The target is the quinol monooxygenase YgiN from Hyphomicrobiales. Its binding site is a helical surface and the adjoining strands, where hydrophobic side chains lie among charged ones of both signs. The binder is a nanobody (VHH) of 126 residues.

Target sequence: MIIVTGHLRVAPDAIEALRPAAKRTLEATRQEKGCILYAFAEDLIDPGLIRIVERWEDWPSLEAHGKAPHMDAWRADLKNVEIIDREVIAHGAGEERIL

Starting nanobody sequence: EVQLVESGGGLVQAGGSLRLFCAASGFTFDDYGMAWLRQAPGKRREWVADIDSGGIADYADSVKDRFTISRDNAKNTVSLQMNSLKPEDTAIYFCARVNPFAYDIPVGSVDAYDYWGQGTQVTVSS

A model of the two together, with the target as the first chain:
Amino acid sequence: MIIVTGHLRVAPDAIEALRPAAKRTLEATRQEKGCILYAFAEDLIDPGLIRIVERWEDWPSLEAHGKAPHMDAWRADLKNVEIIDREVIAHGAGEERIL
Amino acid sequence: EVQLVESGGGLVQAGGSLRLFCAASGFTFDDYGMAWLRQAPGKRREWVADIDSGGIADYADSVKDRFTISRDNAKNTVSLQMNSLKPEDTAIYFCARVNPFAYDIPVGSVDAYDYWGQGTQVTVSS
């Protein structure tokens, strides 16, 4: 299992303009083979900060995601938005424990 | 091993044309977006054009209507037709592959690419 965590920071007033593209991307991604979890979430107290959390079955599934047509569209939609800051990191999952 | 090899650069007079080629190997070419970027002396590398796996192209404003990106999936090549060349088009031109793991980075950023060719020099004289 692959865990992806990260963030995108945009201007706070850019989120509403980005929301339709984000919705299309989320809905299409959630239908992909090997997608376990895929979410963008606005930070509760930091306007313009978008939290990213994903889980994928394996590295091939994550690679196929990056090559999907809806991700090409997402990258194109992002050309119109200034990304102030970004960090996205993928890890191979270790031991799972129910908390 | 992923390899990208550019060719077709050279010296050309302003108003002239060149066609750049990029030969790709070591991966399933049809599955990837491809791009051309350029670096002028003393400047940062900048995006010129990209073409996604479905053949949809996009261009920087500075080259729109003068340059055409295309791909030939049968030959594993991407090309850049450059018309009406200007002295400001003088740069090293790089072929690059879109990184599938950088899916949330705009293709205008150099960070969107995982493999690069060595580049080919284009010099436009006045």

Structures and outcomes here are computed, not measured, with each substitution judged by how a prediction model rates the interface. Numbering runs sequentially along each chain and follows no antibody scheme. Each mutant is compared with the parent sequence, meaning the best design up to that point.

At the start, the binder's CDR3 loop supplies most of the interface, reaching from target Leu62 and Glu63 across to Arg75, Lys79 and Arg86. CDR1 sits by target Glu63 and Lys67, and CDR2 by target Asp72 and Lys79.

The first mutant, p.Pro100Glu in CDR3, has greatly reduced predicted binding. The proline rests on target Gly66 and Lys67, whereas the glutamate version cannot be placed with confidence. A compact ring that restrains the loop probably suits this helical surface better than a long, charged side chain.

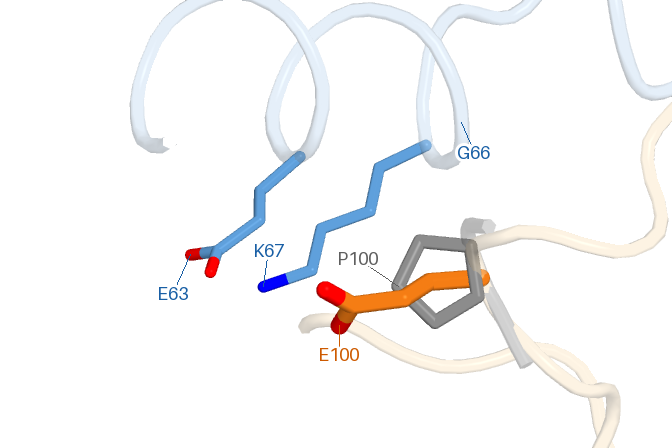
The p.Pro100Glu substitution beside target Glu63, Gly66 and Lys67, with the old side chain in gray, the new one in orange and target residues in blue. These views use one predicted model apiece and draw its polar contacts as dashes; the text goes by what most predictions agree on, which may be fewer bonds.

Combining p.Tyr32Asp in CDR1 with p.Asp104Ala in CDR3 reduces predicted binding. In the parent sequence, Tyr32 hydrogen-bonds to target Glu63 and lies against Lys67, while binder Asp104 forms a salt bridge with target Arg86. Both side chains are gone and the mutant's pose is uncertain, so the cost cannot be divided between them.

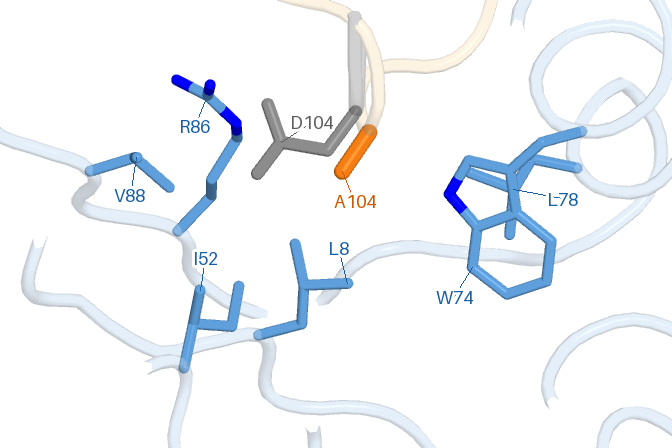
The p.Asp104Ala substitution among target Leu8, Trp74, Leu78 and Arg86.

With p.Tyr32Pro in CDR1 and p.Ser53Ile in CDR2, predicted binding is sharply reduced. Proline cannot reproduce the tyrosine's hydrogen bond to target Glu63, and isoleucine adds bulk where serine only grazes target Lys67 and Asp72. Either could be responsible, and no reliable complex emerges.

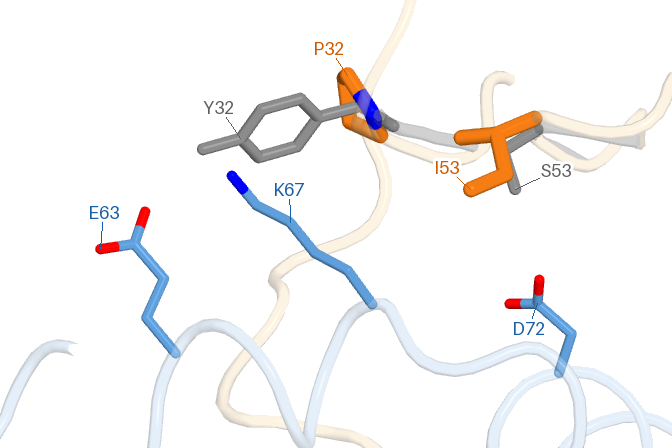
The p.Tyr32Pro and p.Ser53Ile substitutions near target Glu63, Lys67 and Asp72.

The mutant carrying p.Tyr32Arg and the CDR3 substitution p.Phe101Ile shows a large reduction in predicted binding. Binder Phe101 normally covers target Leu62 and Glu63, and a branched isoleucine lacks its flat face. The arginine would also bring positive charge toward target Lys67. Without a dependable pose, both explanations remain inferences.

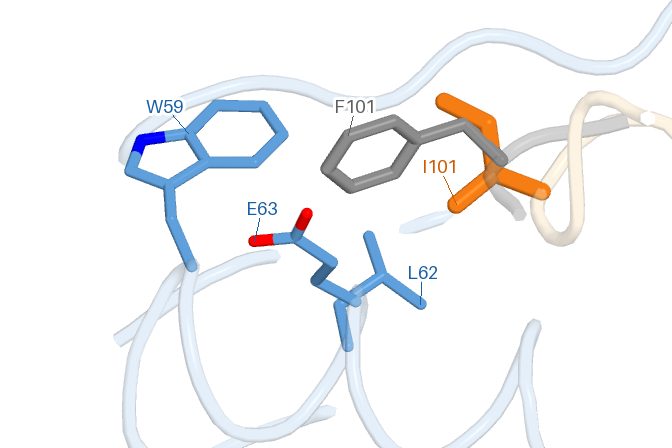
The p.Phe101Ile substitution, laid onto the parent's pose, with target Trp59, Leu62 and Glu63.

Pairing p.Pro100Glu with p.Asp104Ser strongly reduces predicted binding. The mutant gives up the proline against target Gly66 and Lys67 and the charge facing Arg86, and its placement is unresolved. Since p.Pro100Glu is very costly alone, this says little about the serine.

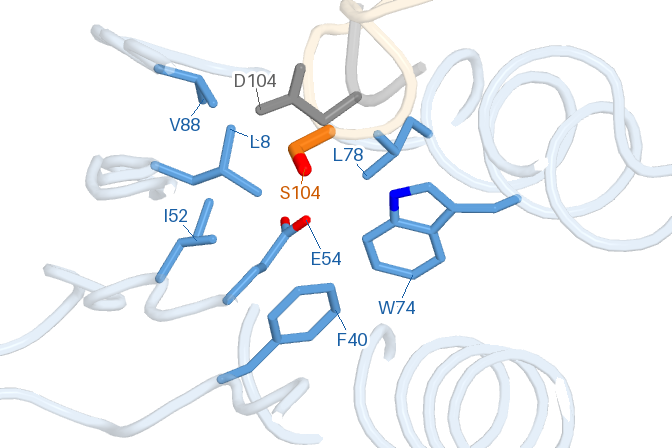
The p.Asp104Ser substitution with target Leu8, Ile52, Glu54 and Trp74.

Further along CDR3, p.Pro106Val and p.Val107Glu together leave predicted binding greatly reduced. Binder Pro106 nestles against target Leu78, Lys79 and Ile83, and binder Val107 against target Arg75 and Lys79. Glutamate might seem a natural partner for those basic residues, but their long hydrocarbon stems also offer nonpolar packing. Losing that packing or the proline's rigidity may be why no clear binding mode appears.

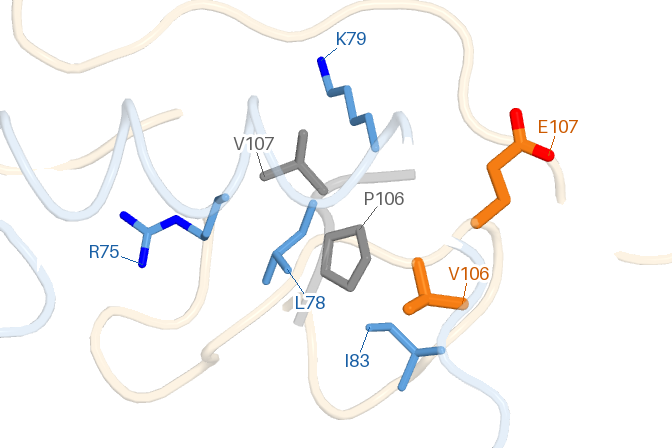
The p.Pro106Val and p.Val107Glu substitutions, overlaid on the parent's pose, with target Arg75, Leu78, Lys79 and Ile83.

With p.Asp52Thr in CDR2 and p.Val98Phe in CDR3, predicted binding is improved. Binder Asp52 sits close to target Asp72, setting two negative charges side by side, and threonine keeps the contact without the charge. Binder Phe98 only brushes target Arg75, which valine touches more fully. Relief of repulsion is thus the likelier explanation, although neither substitution is tested alone. Both enter the parent sequence.

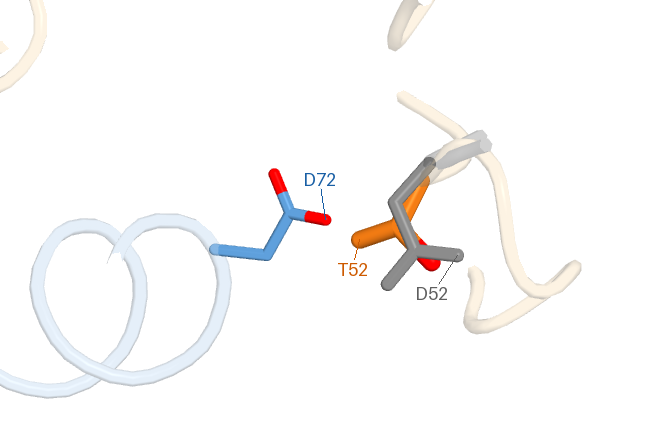
The p.Asp52Thr substitution next to target Asp72.

On this background, p.Asp31Gly in CDR1 and p.Asp104Arg severely reduce predicted binding. Binder Asp31 now has only a glancing contact with target Lys67, but binder Asp104 still pairs with target Arg86. Placing a bulky positive side chain there is the more obvious suspect, though the modelled complex is too uncertain to confirm it.

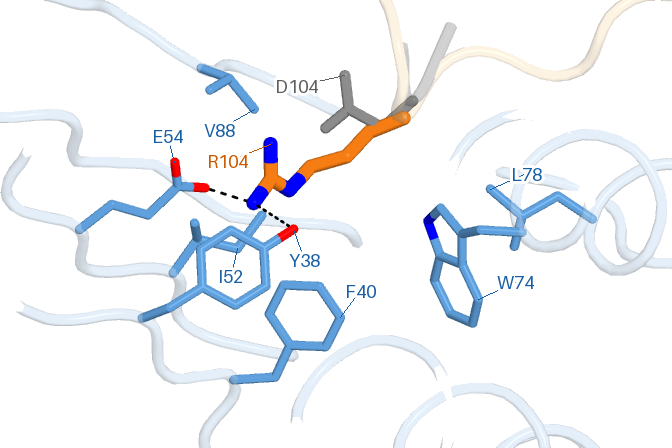
The p.Asp104Arg substitution among target Tyr38, Phe40, Glu54 and Trp74.

The combination of p.Thr52Tyr and p.Pro100Gln gives much reduced predicted binding. A large ring replaces the small threonine at target Asp72, and a flexible amide replaces the proline lying on target Glu63, Gly66 and Lys67. No trustworthy pose results. This fits a need for proline at binder position 100, but crowding by tyrosine could contribute.

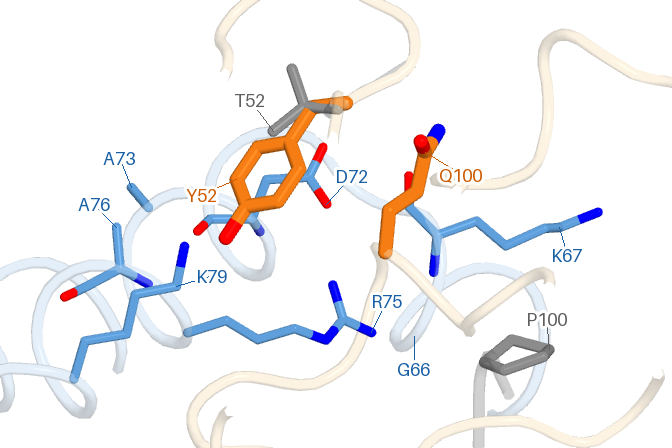
The p.Pro100Gln and p.Thr52Tyr substitutions, placed on the parent's pose, near target Gly66, Lys67, Asp72 and Arg75.

Alone, p.Asp104Asn leaves predicted binding essentially unchanged. The salt bridge and packing with target Arg86 give way to a hydrogen bond with target Trp74. Negative charge is therefore dispensable here, perhaps because an amide of similar size finds a compensating partner. The parent sequence retains aspartate.

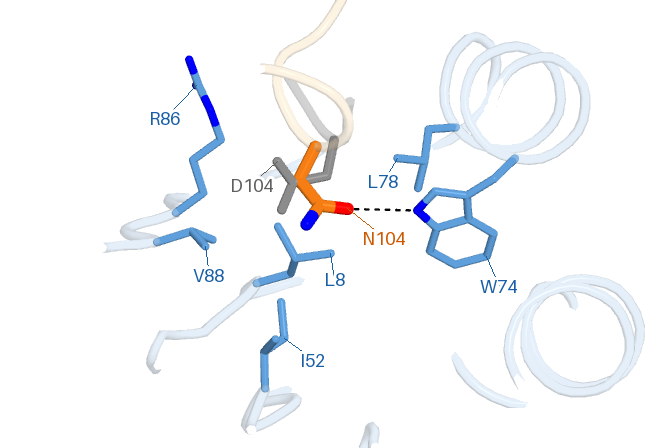
The p.Asp104Asn substitution with target Trp74, Leu78, Arg86 and Val88.

When p.Thr52Ser accompanies p.Phe98Pro, predicted binding is reduced. Serine, lacking threonine's methyl group, scarcely reaches target Asp72, while proline touches target Arg75 as lightly as phenylalanine does. Target Lys79 also loses its salbridge partner, binder Asp50, and its packing with binder Val107. These more distant losses suggest a shift in how the loops sit.

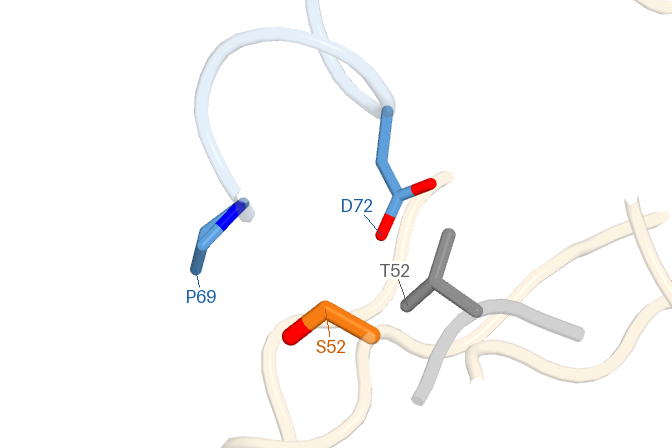
The p.Thr52Ser substitution beside target Pro69 and Asp72.

A mutant with p.Tyr32Arg and p.Asp104Ala has reduced predicted binding. Arginine still lies against target Lys67, but brings like charges together and forfeits the hydrogen bond to target Glu63. Alanine exchanges the salt bridge with target Arg86 for a nonpolar contact with target Leu8. That new contact apparently does not offset the combined losses.

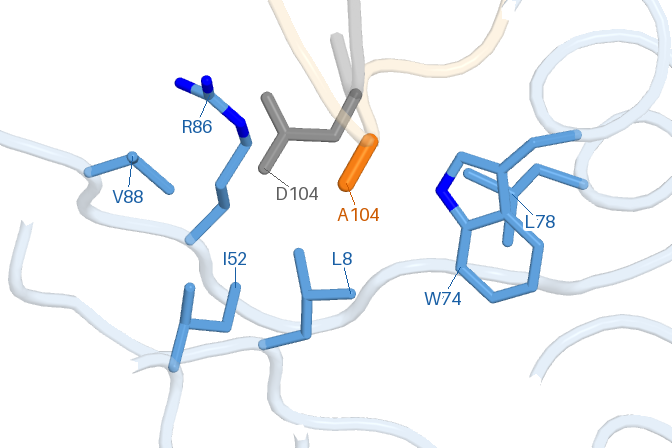
The p.Asp104Ala substitution near target Leu8, Ile52, Trp74 and Arg86.

Together, p.Tyr32Ala and the CDR3 substitution p.Tyr103Trp greatly reduce predicted binding. Binder Tyr103 fits against target Leu62, His65, Gly66 and Met71 and hydrogen-bonds to Glu54 on a target strand. Tryptophan is larger and has no hydroxyl, so it may fit poorly. Alanine also strips the ring from binder position 32, and the ill-defined complex cannot separate these effects.

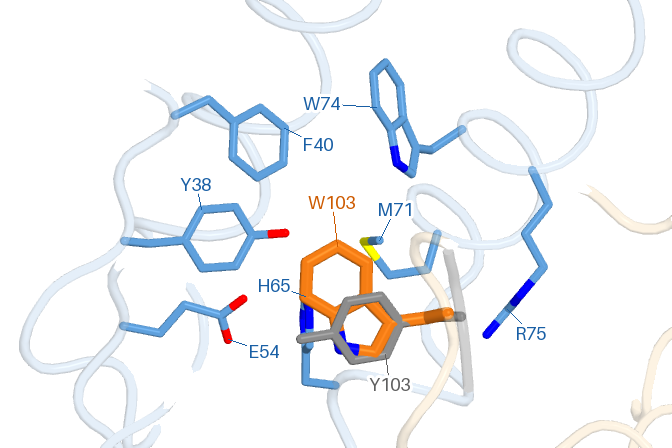
The p.Tyr103Trp substitution among target Glu54, His65, Met71 and Trp74.

Made in the current parent sequence, p.Pro100Glu reduces predicted binding steeply. With the proline removed from target Glu63, Gly66 and Lys67, the nanobody again has no well-defined placement. Binder Thr52 and Phe98 do not rescue it, and repulsion from target Glu63 may add to the loss of loop shape.

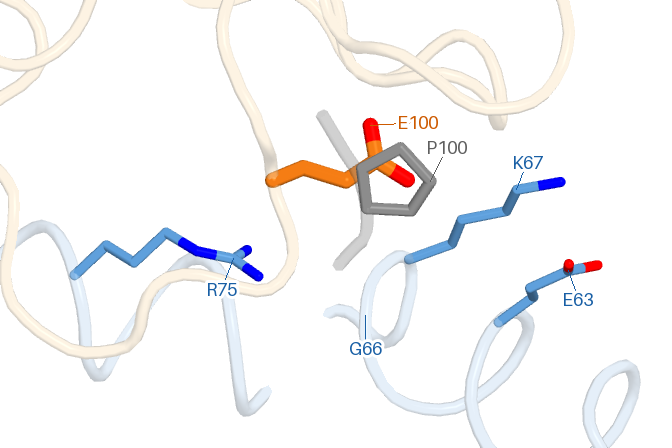
The p.Pro100Glu substitution with target Glu63, Gly66, Lys67 and Arg75.

The single substitution p.Phe101Pro causes a large reduction in predicted binding. Phenylalanine spans target Trp59, Leu62 and Glu63, while the proline mutant has no credible pose. Proline both removes the aromatic surface and constrains the backbone, so either effect may matter. A residue that suits one loop position need not suit its neighbour.

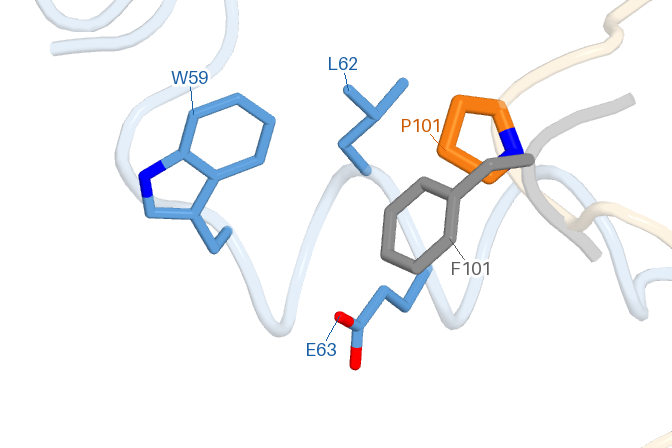
The p.Phe101Pro substitution facing target Trp59, Leu62 and Glu63.

For p.Phe101Asn with p.Tyr103Phe, predicted binding is heavily reduced. Asparagine offers a small polar group to target Trp59 and Leu62, and phenylalanine lacks the hydroxyl that bonds to target Glu54. The arrangement of this mutant is uncertain, and the paired change does not reveal what the hydroxyl alone is worth.

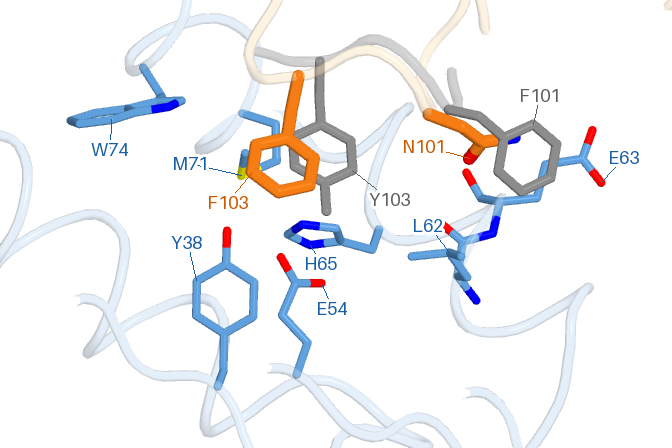
The p.Tyr103Phe and p.Phe101Asn substitutions, superposed on the parent's pose, with target Glu54, Leu62, Glu63 and His65.

The adjacent CDR3 substitutions p.Asp104Asn and p.Ile105Asp improve predicted binding. Binder Asn104 hydrogen-bonds to target Trp74 and makes a backbone hydrogen bond with target Arg86. Binder Asp105 takes over the salt bridge to that arginine, where isoleucine offers only packing. Nearby, binder Pro106 shifts from target Ile83 to Arg86, and binder Tyr103 loses contact with target Gly66. Because p.Asp104Asn alone is neutral, the gain seems to come from Asp105 or from the pairing. Both are carried forward.

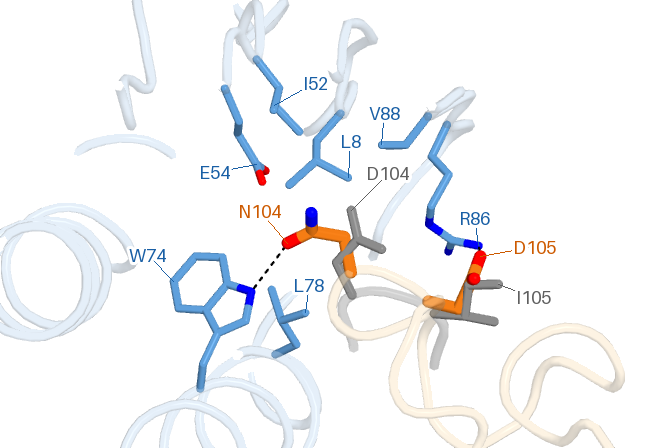
The p.Asp104Asn and p.Ile105Asp substitutions near target Trp74, Leu78, Arg86 and Val88.

Next comes p.Asp105Leu, and predicted binding is greatly improved. Leucine gives up the salt bridge but still lies against target Arg86, and it gains a backbone hydrogen bond to target Arg75. Binder Val107 adds a backbone-to-backbone bond to the same Arg75, while binder Tyr103 and Pro106 gain packing on target Gly66 and Leu78, respectively. The proline leaves target Arg86, and binder Asp50 loses its salt bridge to target Lys79.

A better-seated loop plausibly outweighs the lost charge pairs. Hydrophobicity alone is an incomplete explanation, since isoleucine beside Asn104 fares worse than aspartate. Leucine branches farther from the backbone than isoleucine, which may let the loop settle. It joins the parent sequence.

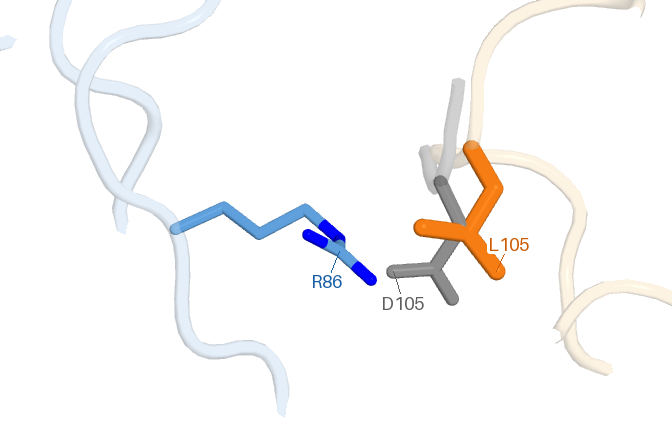
The p.Asp105Leu substitution beside target Arg86.

In CDR2, p.Asp58Tyr leaves predicted binding about the same. Aspartate lies against target Lys79 and forms a salt bridge with it, whereas tyrosine rests on target Ala76. The trade appears roughly even, and the substitution is not kept.

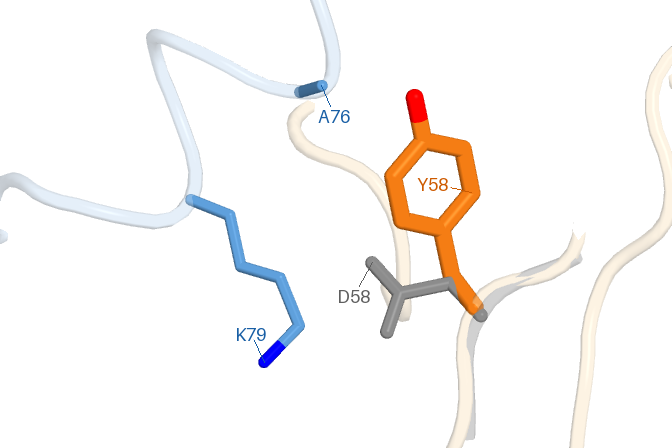
The p.Asp58Tyr substitution with target Ala76 and Lys79.

The best design overall is the p.Asp105Leu mutant, which differs from the start by p.Asp52Thr, p.Val98Phe, p.Asp104Asn and p.Ile105Leu. Its predicted binding is greatly improved over the start, and its interface is modelled with confidence.

Final nanobody sequence: EVQLVESGGGLVQAGGSLRLFCAASGFTFDDYGMAWLRQAPGKRREWVADITSGGIADYADSVKDRFTISRDNAKNTVSLQMNSLKPEDTAIYFCARFNPFAYNLPVGSVDAYDYWGQGTQVTVSS

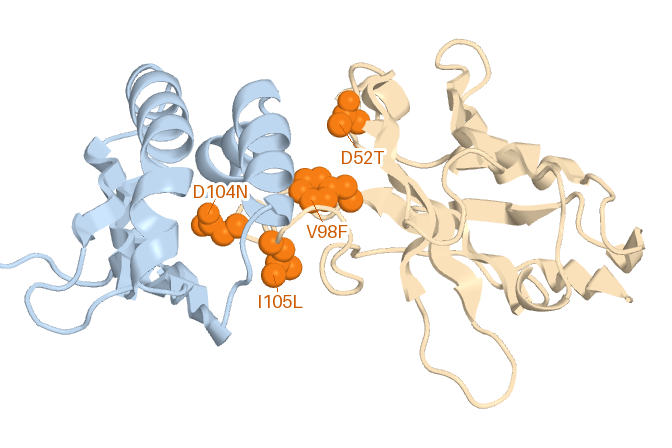
The whole final complex, with the target in pale blue, the binder in pale orange and the side chains that differ from the start as orange spheres.

Against this target, the predictions favor an interface carried by CDR3. Binder Pro100 provides a compact ring over target Gly66 and Lys67, and binder Phe101 an aromatic face for target Trp59 and Leu62. Single substitutions support keeping both. The predictions also favor retaining binder Tyr32 and Tyr103, which combine packing with hydrogen bonds to target Glu63 and Glu54, and the nonpolar Pro106 and Val107, although these four are changed only in double mutants.

The preferred CDR3 has a small polar asparagine at 104 to meet target Trp74 and a leucine at 105 against target Arg86. In CDR2, neutral threonine at 52 is favored opposite target Asp72, at least alongside binder Phe98, while position 58 accepts aspartate or tyrosine. The predictions argue against disturbing the loop's prolines and aromatic rings, or placing like charges beside target Lys67, Asp72 and Arg86. They do not reward keeping every salt bridge, as close packing and backbone hydrogen bonds appear able to count for more.